The target is a HIT domain-containing protein from Parvularcula.

Target sequence: MTDLSDWQLDARLAAEAKSAAELELCRILLRDEHRFPWVVLVPRRANLSESFDLNDPDRALLWGEVDAVAAALKAVTGAAKINIAAFGNMVPQLHIHIVARSPEDPAWPGSAVGWATPEPYSSAPSFWADLLACLNLSER

Starting nanobody, numbered sequentially along the chain: DVQLQASGGGSVQAGGSLRLSCVASQNGIDFKAEGWYRQVPGSQRERVALIVKENLRYAGSVEGRFTISRDNAKNSIYLQMNNLKPEDSAVYYCRAFDKKDYWGQGTQVTVSS

Structure prediction before any mutation:
């Protein structure tokens, strides 16, 4: 395993999260926005702003984890589509949004990212527990 | 290469019961999620019930009336449907997920008032 000793989650990403869990490379964050089932993957390597800053093994691991989480999220939510996006204009630390979408959601067919001020969960959403179970993960 | 076979549909009067079955063509697959969905013509499929490990989830419209279960020895999942209502009439599809989705062919449930 690569040494992860110098990595820190950006405080702004942490502040927007309701809960977290860890994969081999990424920390999964539950975005605190009840209108969309929405997670954010942050690879635990220092000094990353772009996915191509990763070496070849870690880049392969990143996209394997993104795909595994995206497929599991679709499976447990029943979503019509999954959106996967990386921006980083405000928070440069590399992070990948994975959002379950349906025609009934309030931003359809536009992006959920940047659509509106987040509205926090009042209680833990069931899809989060289901997603972690599907991925054989526990909350951090 | 995995095929799901759904069965157990039929016609029943309101208040009645039906039990749906779904058999996977291969044994030993560790499906990460399994469930039942339903669809009426002109609508999207809606999730009715879901199993993820020990977690069981139900749509609000069926909670307390439907029960999903799994029998690993028979490589099957079931949906026990009690106190059926006309609005439960639909084609019911089973679903299993392991890296990708597998869907059964559907079985018709018709509930007469």
């Amino acid at each position: 395993m690569t040494d992860l000793s110098d990595w820190q989650l950006d405080a702004r990403l942490a502040a927007e999260a309701k809960s977290a869990a860890e994969l081999e490379l990424c920390r999964i964050l539950l975005r605190d926005e009840h209108r969309f089932p929405w997670v954010v993957l942050v690879p635990r390597r220092a000094n990353l702003s772009e996915s191509f800053d990763l070496n070849d093994p870690d880049r392969a691991l990143l996209w394997g984890e993104v795909d595994a989480v995206a497929a599991a999220l679709k499976a447990v939510t029943g979503a019509a589509k999954i959106n996967i996006a990386a921006f980083g204009n405000m928070v440069p630390q590399l992070h990948i949004h994975i959002v379950a979408r349906s025609p009934e959601d309030p931003a359809w067919p536009g992006s959920a990212v940047g659509w509106a001020t987040p509205e926090p969960y009042s209680s833990a959403p069931s899809f989060w527990a289901d997603l972690l179970a599907c991925l054989n993960l526990s909350e951090r | 290469d995995v095929q799901l076979q759904a069965s157990g549909g039929g016609s029943v009067q309101a208040g009645g019961s039906l039990r749906l079955s779904c058999v996977a063509s291969q044994n030993g697959i560790d499906f990460k999620a399994e469930g039942w969905y339903r669809q009426v013509p002109g609508s999207q499929r809606e999730r009715v019930a879901l199993i993820v490990k020990e977690n069981l989830r139900y749509a609000g419209s069926v909670e307390g009336r439907f029960t999903i279960s799994r029998d690993n020895a028979k490589n099957s999942i079931y949906l026990q449907m009690n106190n059926l209502k006309p609005e439960d009439s639909a084609v019911y599809y089973c679903r299993a997920f392991d890296k990708k989705d597998y869907w059964g062919q559907g079985t018709q449930v018709t509930v007469s008032s």

All structures and outcomes here are computed predictions, and none reflects a measured affinity.

The first trial is L50I, in the nanobody's CDR2 loop, where the leucine rests against target V76. The modelled interaction gets weaker, and the variant cannot be placed on the target with confidence. Leucine and isoleucine are equal in size and similarly hydrophobic, so the likely issue is shape: isoleucine branches closer to the backbone and may fit less well against V76. The starting design remains the incumbent, the best design so far, on which the next mutation is made.

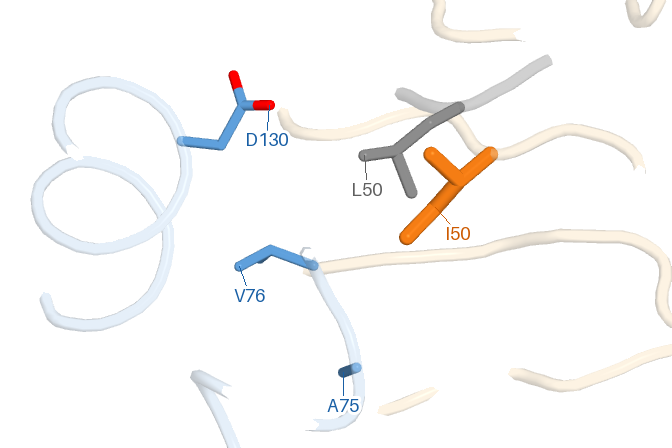
L50I near target A75, V76 and D130, with the old side chain in gray, the new one in orange and target residues in blue. The close-ups each come from a single predicted structure, whose polar contacts are dashed; the discussion ignores those that don't recur across predictions.

Next comes K32V in CDR1, where the lysine lies against target C134. This mutation is expected to hurt, and it is dropped. No reliable binding arrangement emerges. Lysine has a long hydrocarbon stem beneath its charged tip, and valine may be too short to stand in for it, though the lost charge could also matter.

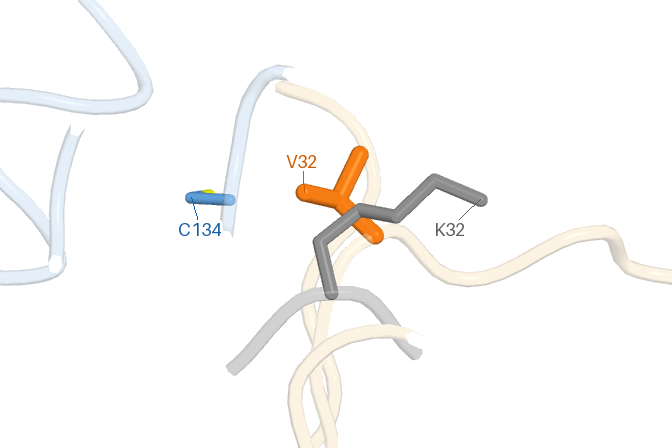
K32V beside target C134.

K32L tries a longer hydrophobic side chain in place of the same lysine next to target C134. It too is predicted to impair binding, and the nanobody's placement is again uncertain. Since neither valine nor leucine substitutes, hydrophobicity alone seems insufficient. Lysine's reach, flexibility or charge may be what counts in this design, and K32 stays.

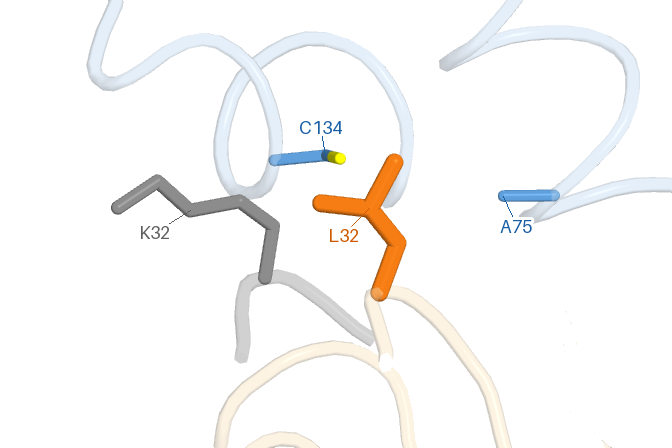
K32L with target A75 and C134.

R57D reverses a charge in CDR2. The arginine touches target S126 and D130 and forms a salt bridge with the latter. The modelled interaction weakens, leaving no dependable picture of the new contacts. A plausible reading is that the mutation removes an attraction to D130 and puts a second negative charge near it. The incumbent keeps R57.

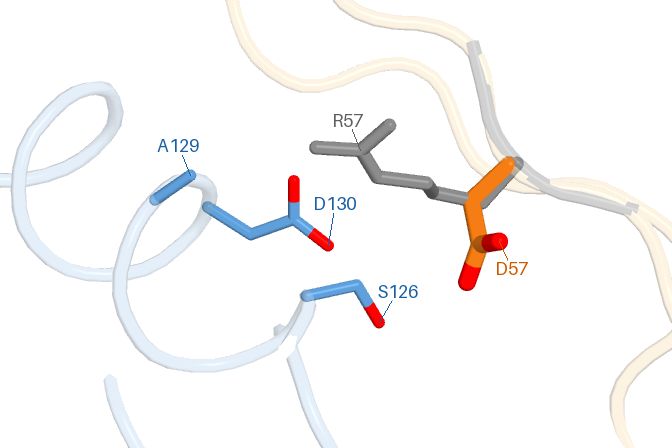
R57D laid onto the incumbent's pose, near target S126, A129 and D130.

Nearby in CDR2, N55Y replaces an asparagine that hydrogen-bonds to target D130. The change is expected to hurt and is set aside. The variant has no well-defined position on the target. Tyrosine can donate a hydrogen bond too, but its hydroxyl sits at the far end of a large ring, probably in the wrong place to reproduce the asparagine's bond.

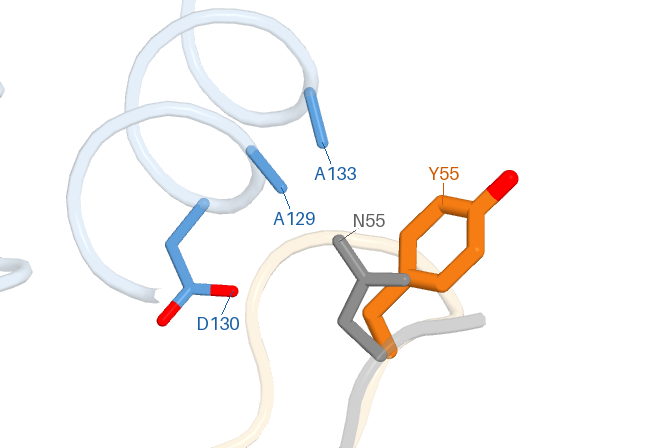
N55Y laid onto the incumbent's pose, near target A129, D130 and A133.

E34A removes a negative charge from CDR1, at a glutamate that makes no consistent contact with the target. The modelled interaction gets stronger, and the E34A design becomes the incumbent. The alanine makes no consistent contact either, and binder V52 stops touching target D130, so the contacts do not explain the gain. Removing an acidic group might improve the electrostatics of the binding face, but that is a guess.

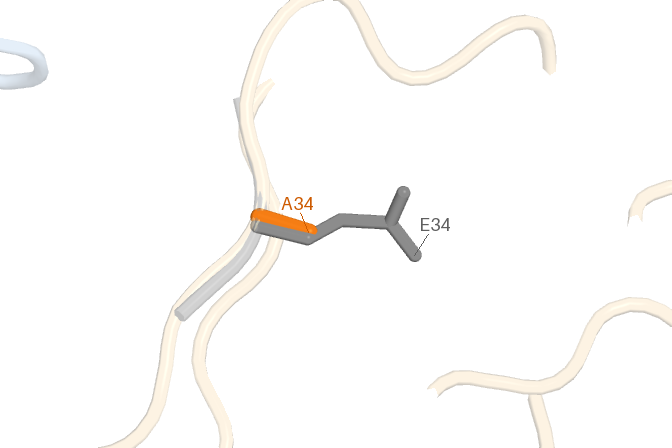
E34A, with no target residue close enough to be drawn.

With A34 in place, the next trial is F97L in CDR3. The phenylalanine ring lies across target A71, A72 and A75 and also reaches C134. The mutation is predicted to impair binding severely, and no trustworthy complex results. In this incumbent, the ring may supply hydrophobic coverage that the rest of CDR3 cannot make up when the side chain shrinks. The mutation is not adopted.

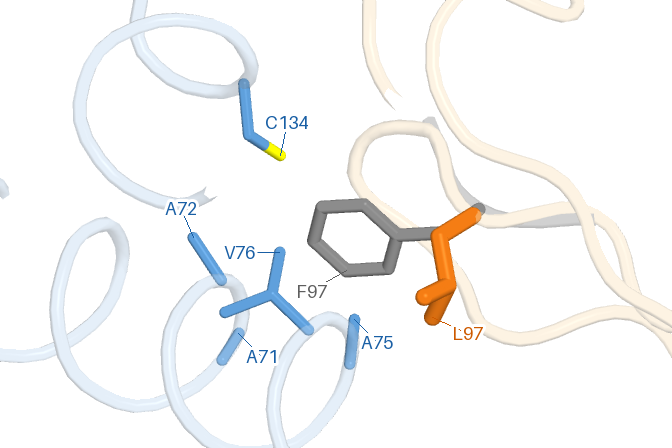
F97L laid onto the incumbent's pose, with target A71, A72, A75, V76 and C134.

R57Y puts an aromatic side chain in place of the arginine that touches target S126 and pairs with D130. The modelled interaction gets much weaker, and where the nanobody would sit is unclear. Tyrosine offers bulk and a hydroxyl but no positive charge. The result suggests that losing the salt bridge is costly even when no repelling charge is added, and the incumbent stands.

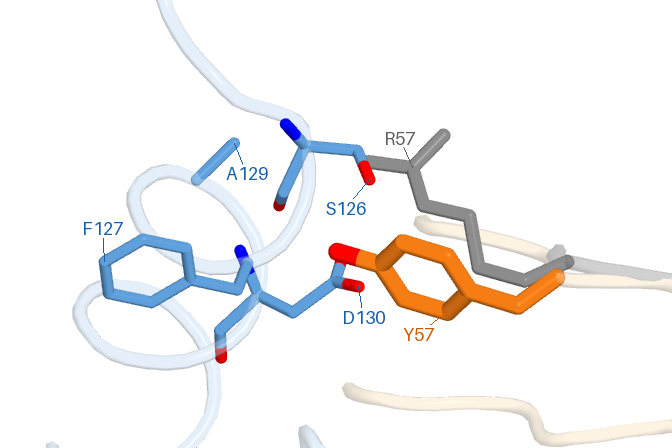
R57Y laid onto the incumbent's pose, near target S126, F127, A129 and D130.

N55T exchanges the asparagine bonded to target D130 for another small polar residue. It is expected to hurt badly and is discarded. The prediction does not settle on a bound arrangement. Threonine is shorter and branches near the backbone, so its hydroxyl may not reach D130. Taken with N55Y, this suggests that the position needs a hydrogen-bond donor at a particular distance and angle.

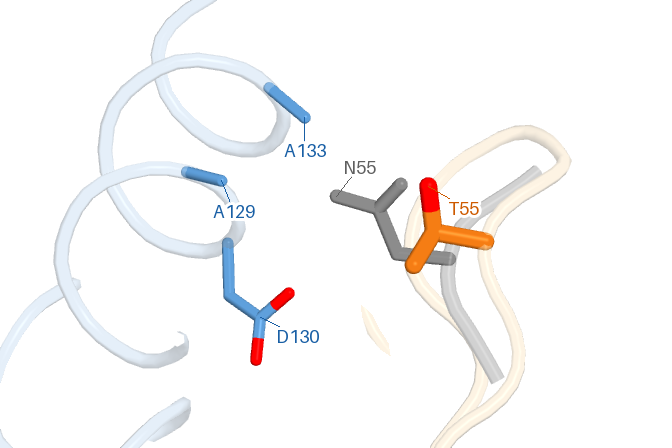
N55T with target A129, D130 and A133.

D101L swaps a charged residue in CDR3 for a hydrophobic one. The aspartate has no lasting contact with the target. The modelled interaction becomes much stronger, and the incumbent is now E34A+D101L.

The new leucine nestles against target K74 and A75, and binder V52 regains its contact with target D130. An aspartate near a lysine might look like a natural pairing, but this one forms no steady salt bridge. Leucine can instead use the lysine's hydrocarbon stem and the alanine's methyl group, probably extending the hydrophobic patch that binder F97 already covers.

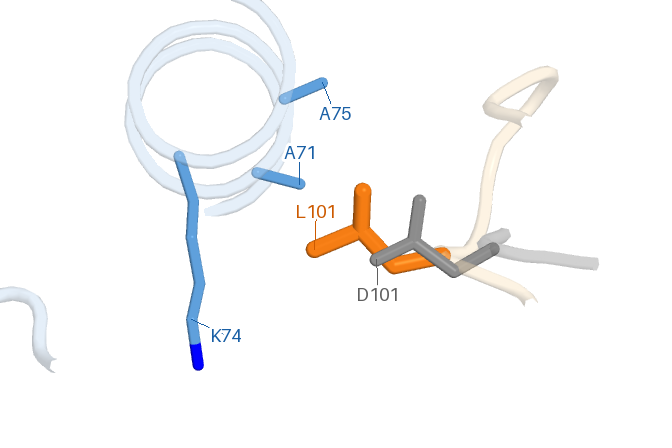
D101L with target A71, K74 and A75.

G28N adds a polar side chain at a CDR1 glycine that does not engage the target. Predicted binding is essentially unchanged. The asparagine does not engage it either, which fits a position outside the interface with room for a side chain. The incumbent keeps G28.

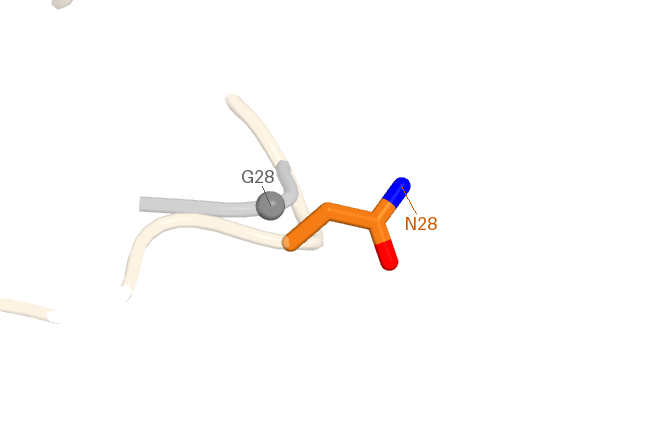
G28N, with no target residue near enough to appear.

R57I places a branched hydrophobic residue where the arginine meets target S126 and D130. The modelled interaction weakens sharply, and the new contacts cannot be read with confidence. Acidic, aromatic and aliphatic replacements have now all fallen short. None can form a salt bridge with D130, which is the simplest explanation for all three, and R57 is retained.

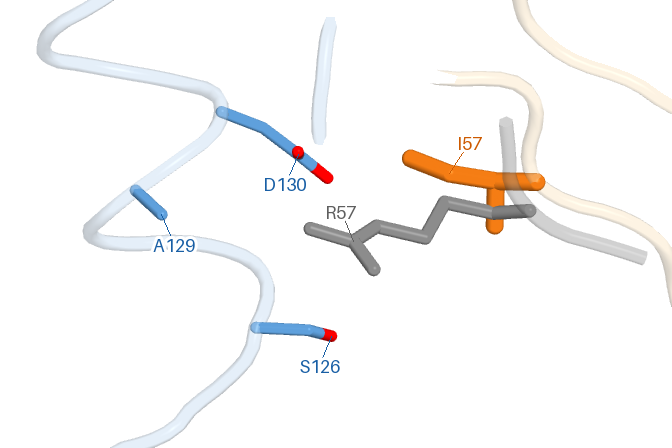
R57I with target S126, A129 and D130.

K53H changes a CDR2 lysine that leans on target A133 and hydrogen-bonds to N136. This is predicted to impair binding greatly, so the incumbent is unchanged. The variant finds no convincing position on the target. Histidine is shorter, stiffer and mostly uncharged at neutral pH, and it may be unable to lie along A133 while reaching N136.

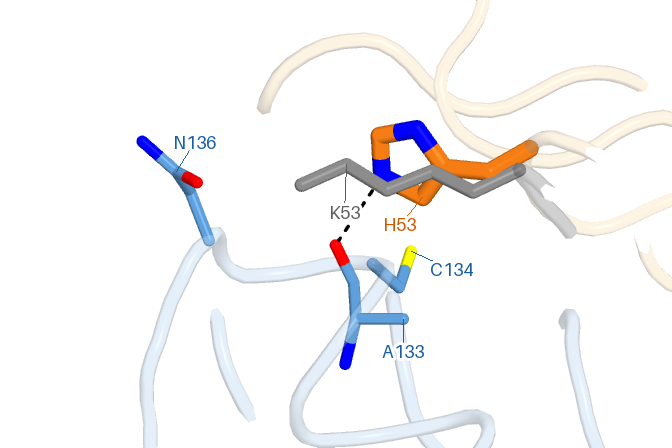
K53H with target A133, C134 and N136.

F97L is tried on the E34A+D101L incumbent, where the phenylalanine touches target A71, A72, A75 and C134. This time the mutation is expected to help, and it is carried forward. The leucine keeps the contacts with the alanines and gives up the one with C134.

The only difference from the earlier F97L trial is D101L, so the effect at binder position 97 depends on what occupies position 101. Perhaps L101 anchors CDR3 on the target helix well enough that the large ring is no longer needed, and two leucines fit together more comfortably. The contacts alone do not show why leucine now comes out ahead.

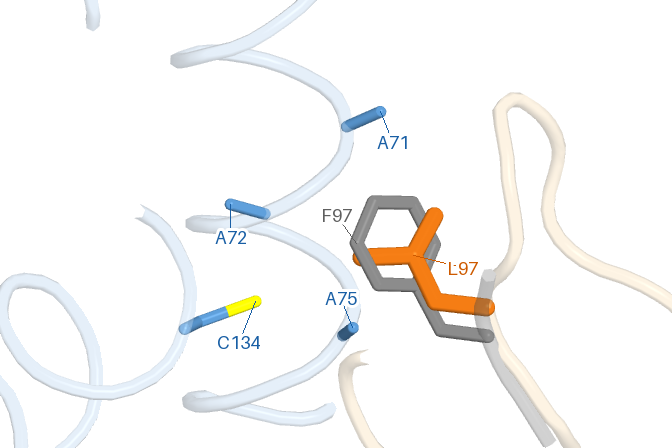
F97L with target A71, A72, A75 and C134.

V52I adds a single carbon to a CDR2 valine that sits against target D130, A133 and C134. The modelled interaction gets far weaker, and the mutation is dropped. Isoleucine keeps those neighbours and also reaches target V76, while binder R47 gains a hydrogen bond to the backbone of target A75. However, binder N55 loses its hydrogen bond to target D130, and binder R57 no longer fits closely against that aspartate. The extra bulk seems to shift the interface, adding contacts at the expense of more valuable ones.

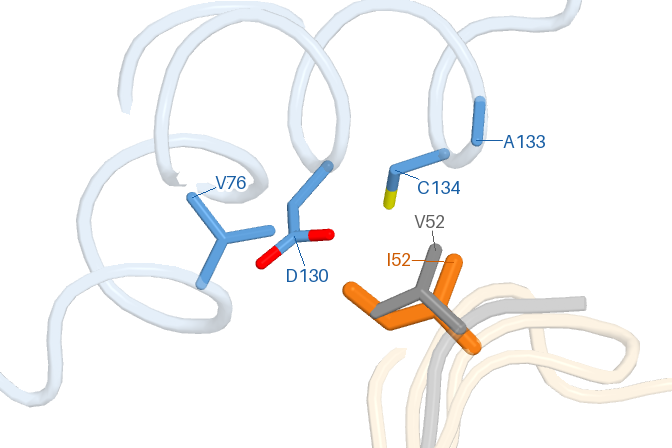
V52I with target V76, D130, A133 and C134.

K53G removes the side chain that runs along target A133 and bonds to N136. It is predicted to impair binding, and K53 stays. Glycine holds neither contact, and it may also loosen the loop. Together with K53H, this points to a need for lysine's long stem and hydrogen-bonding tip.

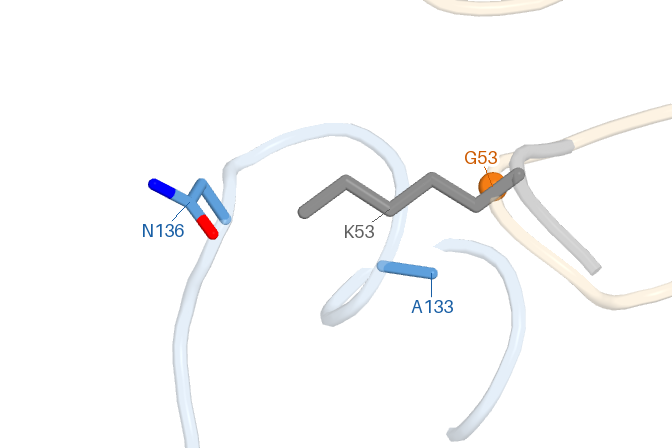
K53G with target A133 and N136.

The best design overall is E34A+F97L+D101L. Its interface is predicted with confidence, and its modelled interaction is much stronger than that of the starting nanobody.

Final sequence: DVQLQASGGGSVQAGGSLRLSCVASQNGIDFKAAGWYRQVPGSQRERVALIVKENLRYAGSVEGRFTISRDNAKNSIYLQMNNLKPEDSAVYYCRALDKKLYWGQGTQVTVSS

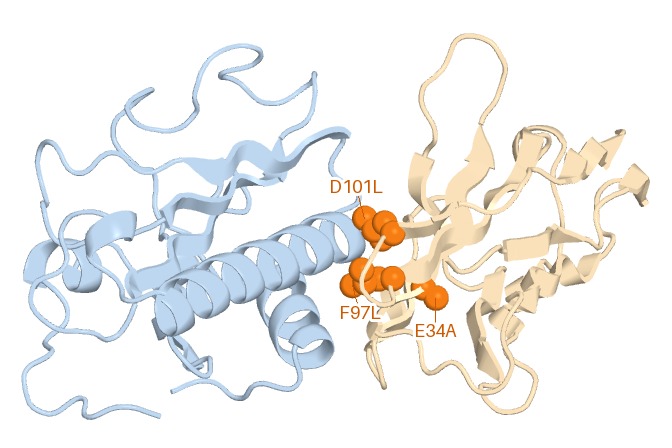
The whole final complex, with the target in pale blue, the binder in pale orange and the side chains of binder A34, L97 and L101 as orange spheres.

Against this target, the predictions favor a binder that covers two helical stretches with different chemistry. The stretch from target A71 to V76 suits hydrophobic side chains. Binder L97 covers A71, A72 and A75, binder L101 meets K74 and A75, and binder L50 rests on V76, whose backbone takes a hydrogen bond from the nanobody's framework residue R47. Leucine is favored over phenylalanine at position 97 only with L101 present. Binder R95 ends up close to the like charge of target K74, but no trial tests whether that matters.

Around target D130 and on to N136, the predictions favor precisely placed polar groups. The binder does best with a positively charged arginine at 57 and an asparagine at 55, both engaging D130, a compact valine at 52, and a lysine at 53 that reaches N136. In CDR1, alanine is preferred to glutamate at 34, and lysine to valine or leucine at 32, although neither position is a steady contact in the final complex.

The changes to avoid, by these predictions, are those that remove the partners of target D130, add bulk at binder position 52, shorten the side chain at 53 or move the branch point at 50. Even a conservative-looking substitution at these sites can weaken the modelled interaction.